Engineer: The target is a PTS EIIA type-1 domain-containing protein from Lactobacillaceae: MMKLFQRKRTVTLAAPVNGMYVDLRKASETAITAGFAVEPMEGEIHAPIAGQITAVTAQTVTIAADFGCDYLVQIGDLTANLDDQVVNWQVAVGDAVSADVILANVSIDAIHAANQSALVTCGLIGKQAADFEISQTGLISQGNQLATLKIKA

The starting design is a 70-residue minibinder: QKLKNYSNAAILRYFRKIRKMPPKERRESLKTAKELGIVPELAEAESEEELERLFEIHIERLKKLVAAEQ

Where do they meet?

Analyst: The binder's opening loop and first helix lie against target N18, M20 and the stretch from E39 to E42. Its second helix covers the target loop from Q136 to S141. None of these binders has been made or tested, so every structure and outcome here is computed.

Engineer: How does E25→F/A33→G stack up against the starting design?

Analyst: Far behind in predicted binding, with no reliable pose. Both positions are in the binder's second helix, where E25 hydrogen-bonds to target T137 and A33 grazes target L139. Phenylalanine cannot make that bond, and glycine tends to loosen helices, so either edit could be responsible.

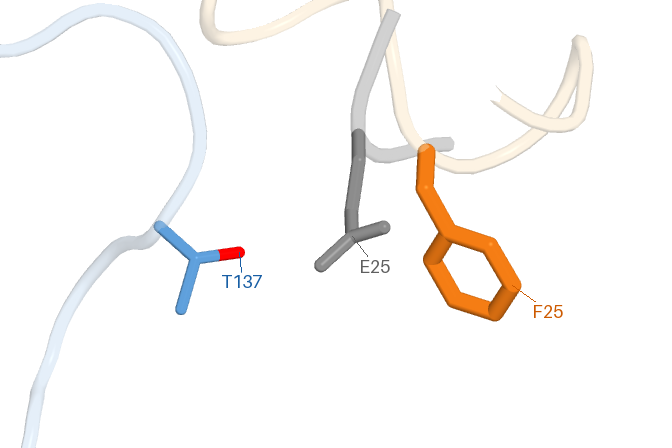
E25→F near target T137, laid onto the earlier pose, with the old side chain gray, the new one orange and target residues blue. In every panel, a dashed line is a polar contact in that particular model; the text follows the consensus of the predictions, so the two can differ.

Engineer: Does K4→N/L65→R show enhanced affinity over the starting design?

Analyst: Yes, predicted affinity is enhanced, and this mutant becomes the current lead. In the opening loop, N4 gives up the salt bridges from K4 to target E42 and E44. Position 65, in the fourth helix, has no lasting target contact either way. Binder Y6 loses its hydrogen bond to target N18, but S7 gains a backbone-to-backbone bond with target M41, and A10 packs against that methionine. The closer fit may outweigh exposed salt bridges, though neither edit is isolated.

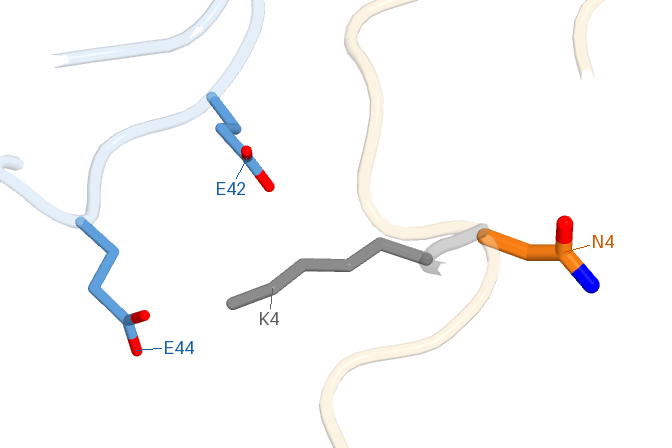
K4→N beside target E42 and E44.

Engineer: Consider R13→Y/S29→L. Does it raise, lower or preserve binding?

Analyst: It lowers predicted binding sharply, leaving no dependable pose. In the current lead, R13 on the first helix forms a salt bridge with target E39, and S29 on the second hydrogen-bonds to the backbone of target L139. Tyrosine lacks the charge and leucine lacks the hydroxyl, so both helices probably lose a polar anchor.

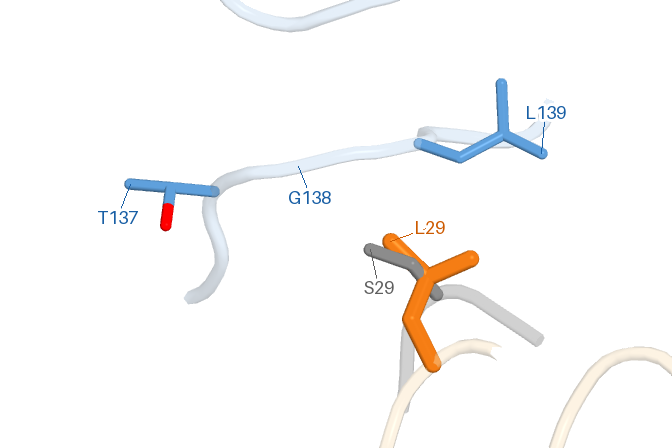
S29→L laid onto the earlier pose, by target T137, G138 and L139.

Engineer: Is Y14→W/E25→D a stronger binder than the current lead?

Analyst: No, it is predicted to be much weaker. Y14, on the first helix, lies against target G19, M20, E39, M41 and L139 and hydrogen-bonds to the backbone from E39 to M41. Tryptophan keeps only the packing on the methionines. The shorter D25 hardly reaches target T137, and binder S7 and A10 let go of M41. Extra bulk at 14 and reduced reach at 25 are both plausible causes.

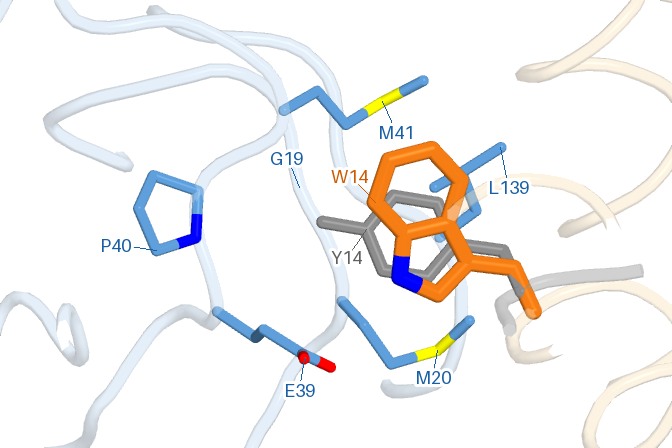
Y14→W among target G19, M20, E39, P40, M41 and L139.

Engineer: Where does N5→I/E28→K stand against the current lead?

Analyst: Roughly level in the predictions, so the lead stays. Position 5 only brushes the target with either side chain. On the second helix, E28 grazes target Q136, whereas the longer K28 packs against it and hydrogen-bonds to the backbone of S135. Meanwhile binder S7 and A10 lose their hold on target M41, so gains and losses may cancel.

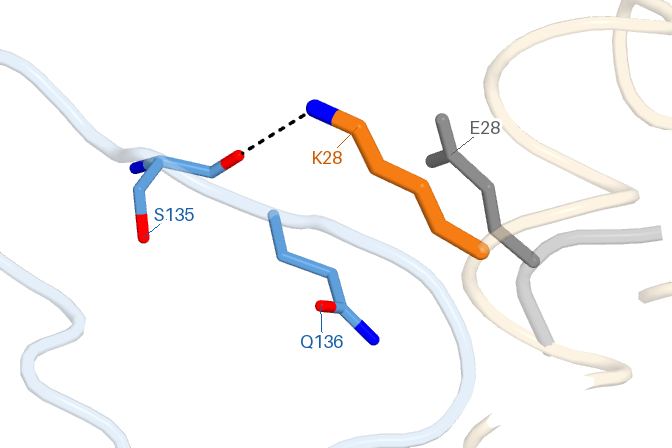
E28→K with target S135 and Q136.

Engineer: Does M21→F/E25→I enhance affinity?

Analyst: No, modelled affinity is diminished, and the binder docks differently. M21, in the loop after the first helix, normally rests on target M20, while E25 bonds to target T137. Both replacements lie against target H112 instead. Removing a polar contact and adding hydrophobic surface may encourage this other placement.

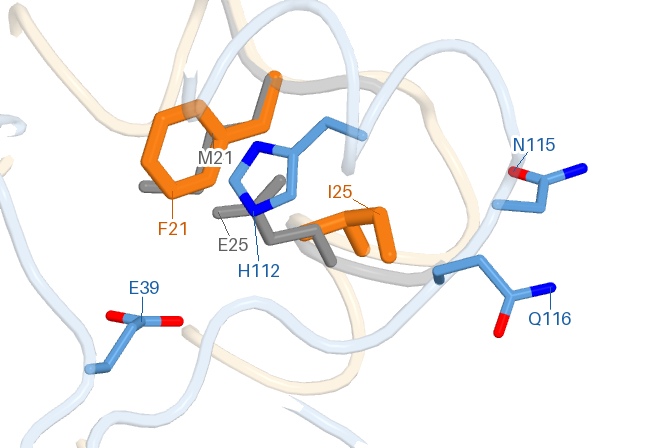
M21→F/E25→I with the old binder laid onto the new pose, near target E39, H112, N115 and Q116.

Engineer: What does R13→N/E25→Y do to binding?

Analyst: It lowers it greatly in the prediction, and no trustworthy pose emerges. Asparagine is too short and uncharged to replace the salt bridge to target E39. Tyrosine can hydrogen-bond, but its ring may not fit where E25 meets target T137.

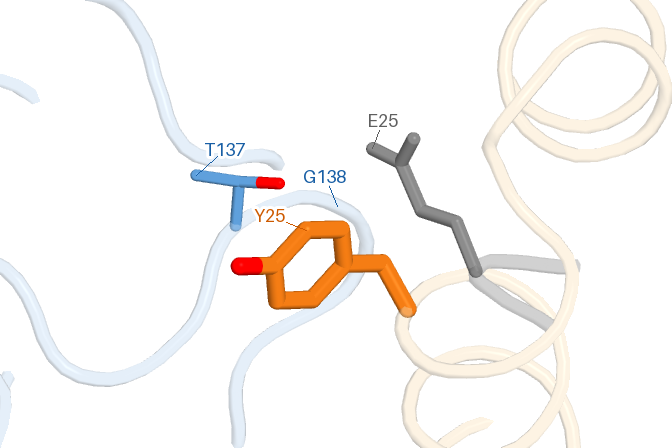
E25→Y next to target T137 and G138.

Engineer: Does Y14→D/I18→K bind more strongly than the current lead?

Analyst: No, it is expected to be far weaker, with no convincing pose. Aspartate removes the broad ring contact at 14. Lysine puts a charge one helical turn along, where I18 nestles against target M20 and L139. Burying it there would probably be costly, but this pair cannot separate the effects.

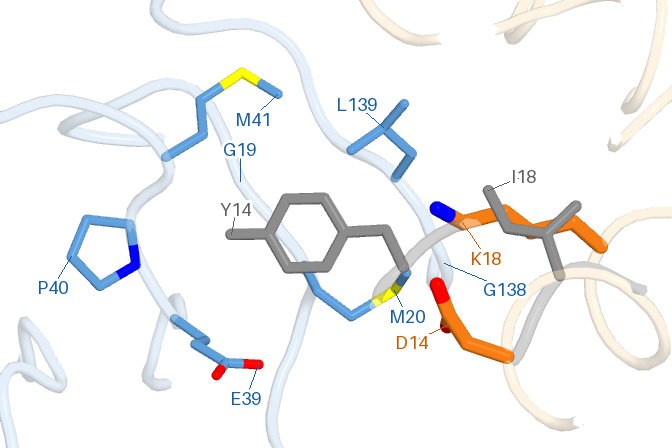
Y14→D/I18→K laid onto the earlier pose, with target residues including M20, M41 and L139.

Engineer: How does Y14→R/T32→V compare?

Analyst: It comes out ahead in predicted binding and becomes the current lead. R14 touches less of the target than tyrosine does, keeping M20, M41 and a hydrogen bond to the P40 backbone. On the second helix, V32 loses threonine's bonds to target Q136 and the L139 backbone but still packs against L139, I140 and S141. Binder Y6 gains bonds to target N18 and E42, while S7 and A10 release M41. Valine is threonine's shape without the hydroxyl and may suit this partly hydrophobic patch, though the contacts don't clearly explain the gain.

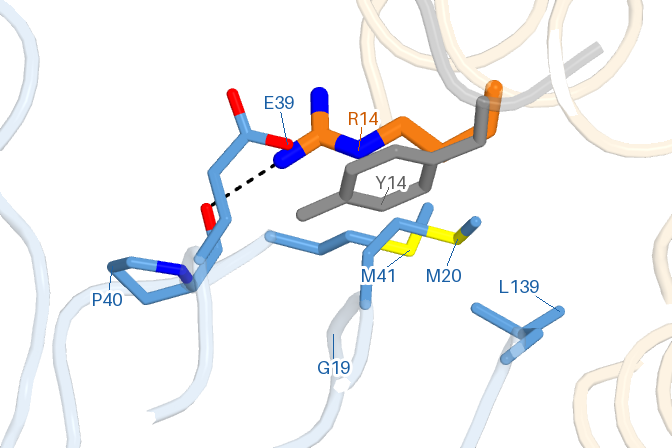
Y14→R amid target G19, M20, E39, P40, M41 and L139.

Engineer: Is affinity enhanced with R14→D/K17→R?

Analyst: Yes, it is enhanced in the predictions, and both edits carry forward into the current lead. D14 touches only target M20. R17, also on the first helix, merely skims M20 and E39, where lysine has packing and a salt bridge. Binder Y6 loses its new bonds, but S7 regains the backbone bond to target M41 and adds a hydrogen bond to D109, and A10 returns to M41. A smaller residue at 14 may let this end settle closer.

Since D14 is tolerated here, I18→K looks the likelier problem in the earlier pair, although the surrounding sequence differs.

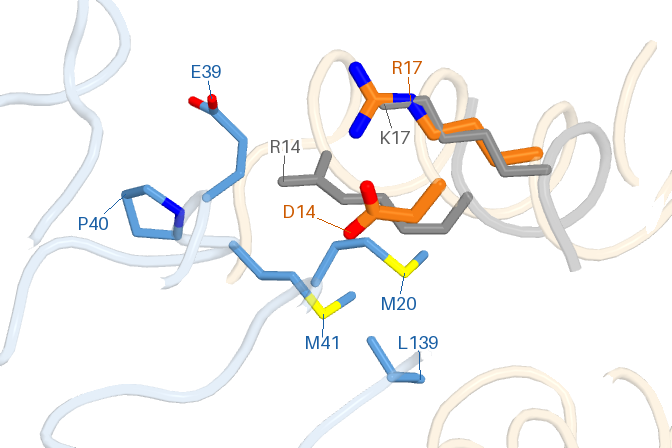
R14→D/K17→R with target M20, E39, P40, M41 and L139.

Engineer: Consider N5→R/Y6→L. Is binding raised, lowered or preserved?

Analyst: Lowered, by prediction. R5 stays at the fringe, much like asparagine. Y6, in the opening loop, spreads across target N18, M41 and E42, whereas leucine only brushes the last two. Losing the ring's broad surface is the likelier explanation.

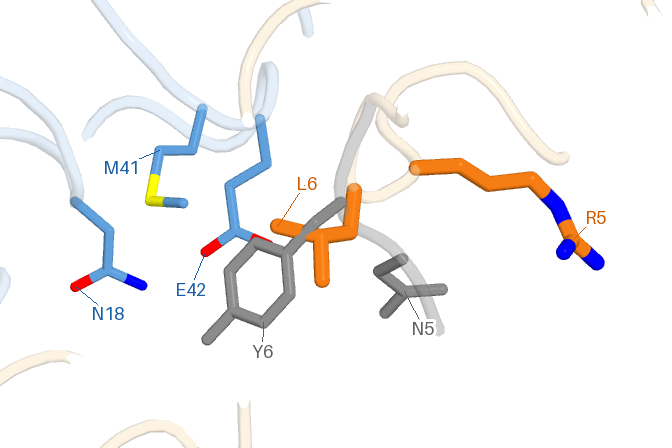
N5→R/Y6→L near target N18, M41 and E42.

Engineer: Is R13→Q/V32→E stronger than the current lead?

Analyst: No, its predicted binding is far weaker, and no pose is credible. In this lead, R13 packs against target E39, pairs with its charge and bonds to the P40 backbone. Neutral glutamine cannot form the salt bridge. Glutamate at 32 also brings a charge against target L139 and I140, so either edit could disrupt docking.

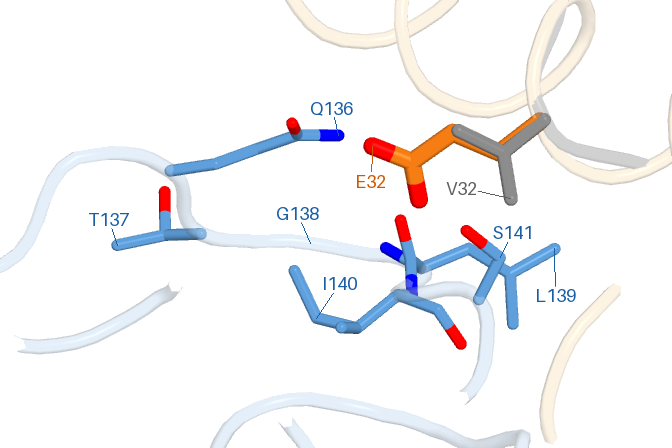
V32→E laid onto the earlier pose, against the target loop from Q136 to S141.

Engineer: How does Y6→W/S7→E stack up?

Analyst: Far behind in computed binding, without a reliable pose. Binder S7 sits against target I108, bonding to D109 and the M41 backbone. Glutamate would probably crowd that space and repel D109. Tryptophan may also be too large for the place Y6 occupies beside target N18, M41 and E42.

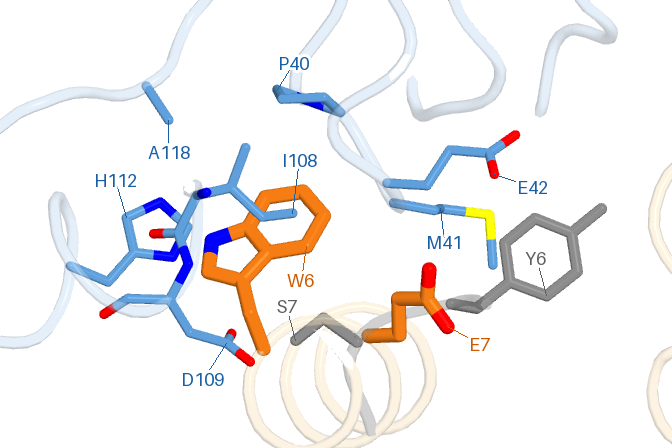
Y6→W/S7→E laid onto the earlier pose, with target residues including M41, E42, I108 and D109.

Engineer: Does D14→Y/V32→T show enhanced affinity?

Analyst: No, predicted affinity is greatly diminished. These starting residues recover hydrogen bonds, Y14 to the backbone of target E39 and P40, and T32 to Q136 and the L139 backbone. Binder R17 also forms a salt bridge with target E39. Yet S7 loses target M41 and D109, and A10 leaves M41. Added bonds in one place apparently need not repay a poorer fit elsewhere.

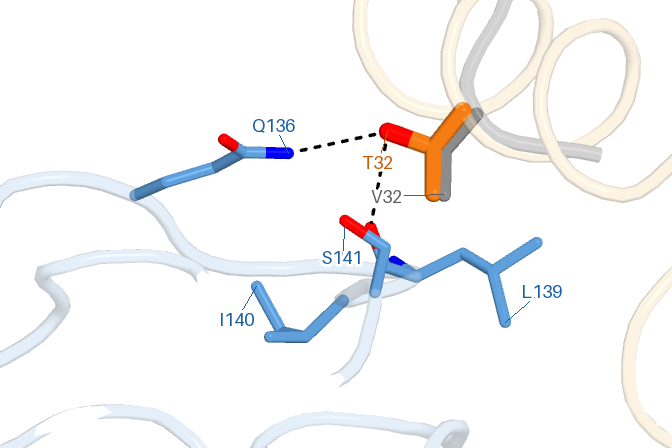
V32→T with target Q136, L139, I140 and S141.

Engineer: Take K2→I/N5→S. What happens to binding?

Analyst: It is predicted to be preserved, and the current lead stays. K2 and N5 only graze target E42. I2 makes no lasting contact, and S5 brushes target M41 and E42. These opening-loop side chains seem to contribute little.

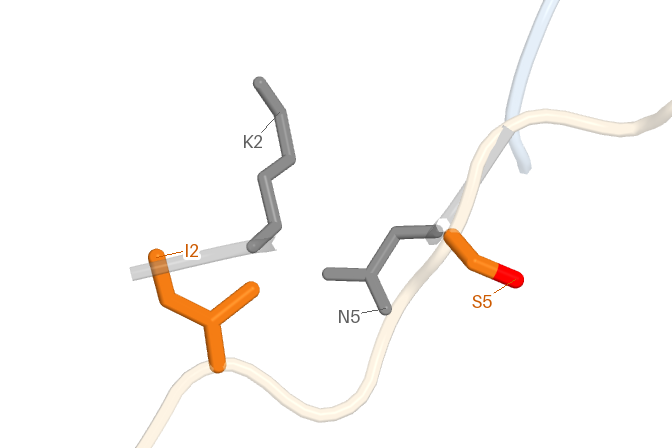
K2→I/N5→S with the old binder laid onto the new pose and no target residue close enough to draw.

Engineer: Is D14→L/V32→T a stronger binder?

Analyst: No, the prediction is weaker. L14 reaches target M41 and L139 as well as M20, while T32 keeps L139 and I140 but loses S141. Binder L36 gains target L139, but I11 leaves M41, and R13 loses its E39 packing and P40 bond. Leucine may displace its helix neighbours, though the threonine could also be responsible.

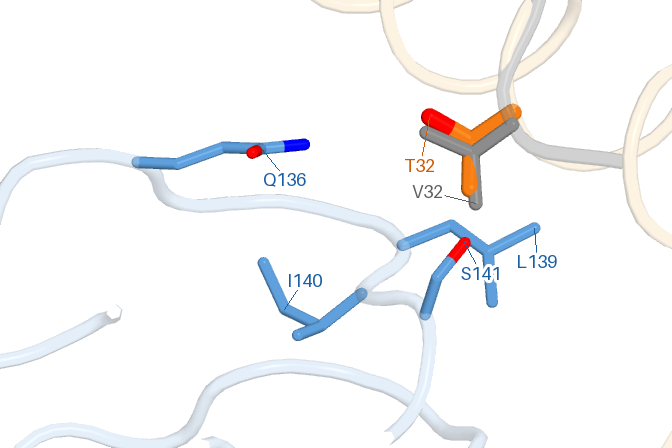
V32→T beside target Q136, L139, I140 and S141.

Engineer: Which design is best overall?

Analyst: The lead carrying K4→N/Y14→D/K17→R/T32→V/L65→R. It is predicted to bind far better than the start, with a confidently modelled interface. Its sequence is: QKLNNYSNAAILRDFRRIRKMPPKERRESLKVAKELGIVPELAEAESEEELERLFEIHIERLKKRVAAEQ

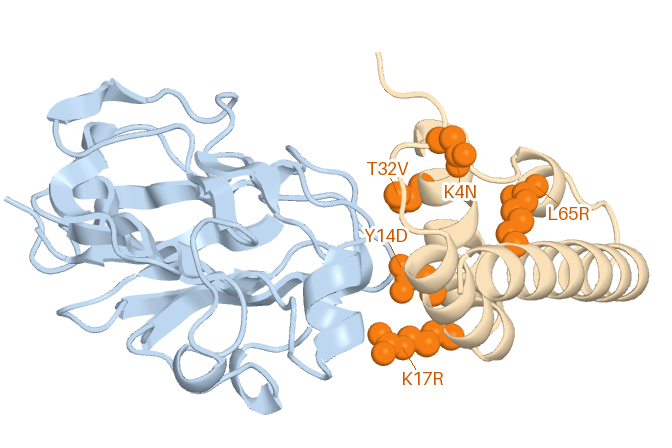
The final complex, with the target pale blue, the binder pale orange and side chains that differ from the start as orange spheres.

Engineer: What does this target want from a binder?

Analyst: The predictions favor nonpolar cover for its exposed hydrophobic residues. Binder Y6, A10, I11 and I38 surround target M41, I18 and M21 meet M20, and I18 and V32 meet L139, while L36 rests on N18. Around these, they favor a small polar S7 by target M41 and D109, a positive R13 for E39, and S29 for the L139 backbone. Every mutant replacing E25 fares worse, although that residue is not among the final design's main contacts. Aspartate at 14 does best in combination with R17 and V32, while positions 2 and 5 appear permissive.

The predictions argue against charges at 18 or 32, a long acidic side chain at 7, losing the charge at 13, and replacing Y6 with leucine or tryptophan. Because every mutant pairs edits, these preferences for single positions remain inferences.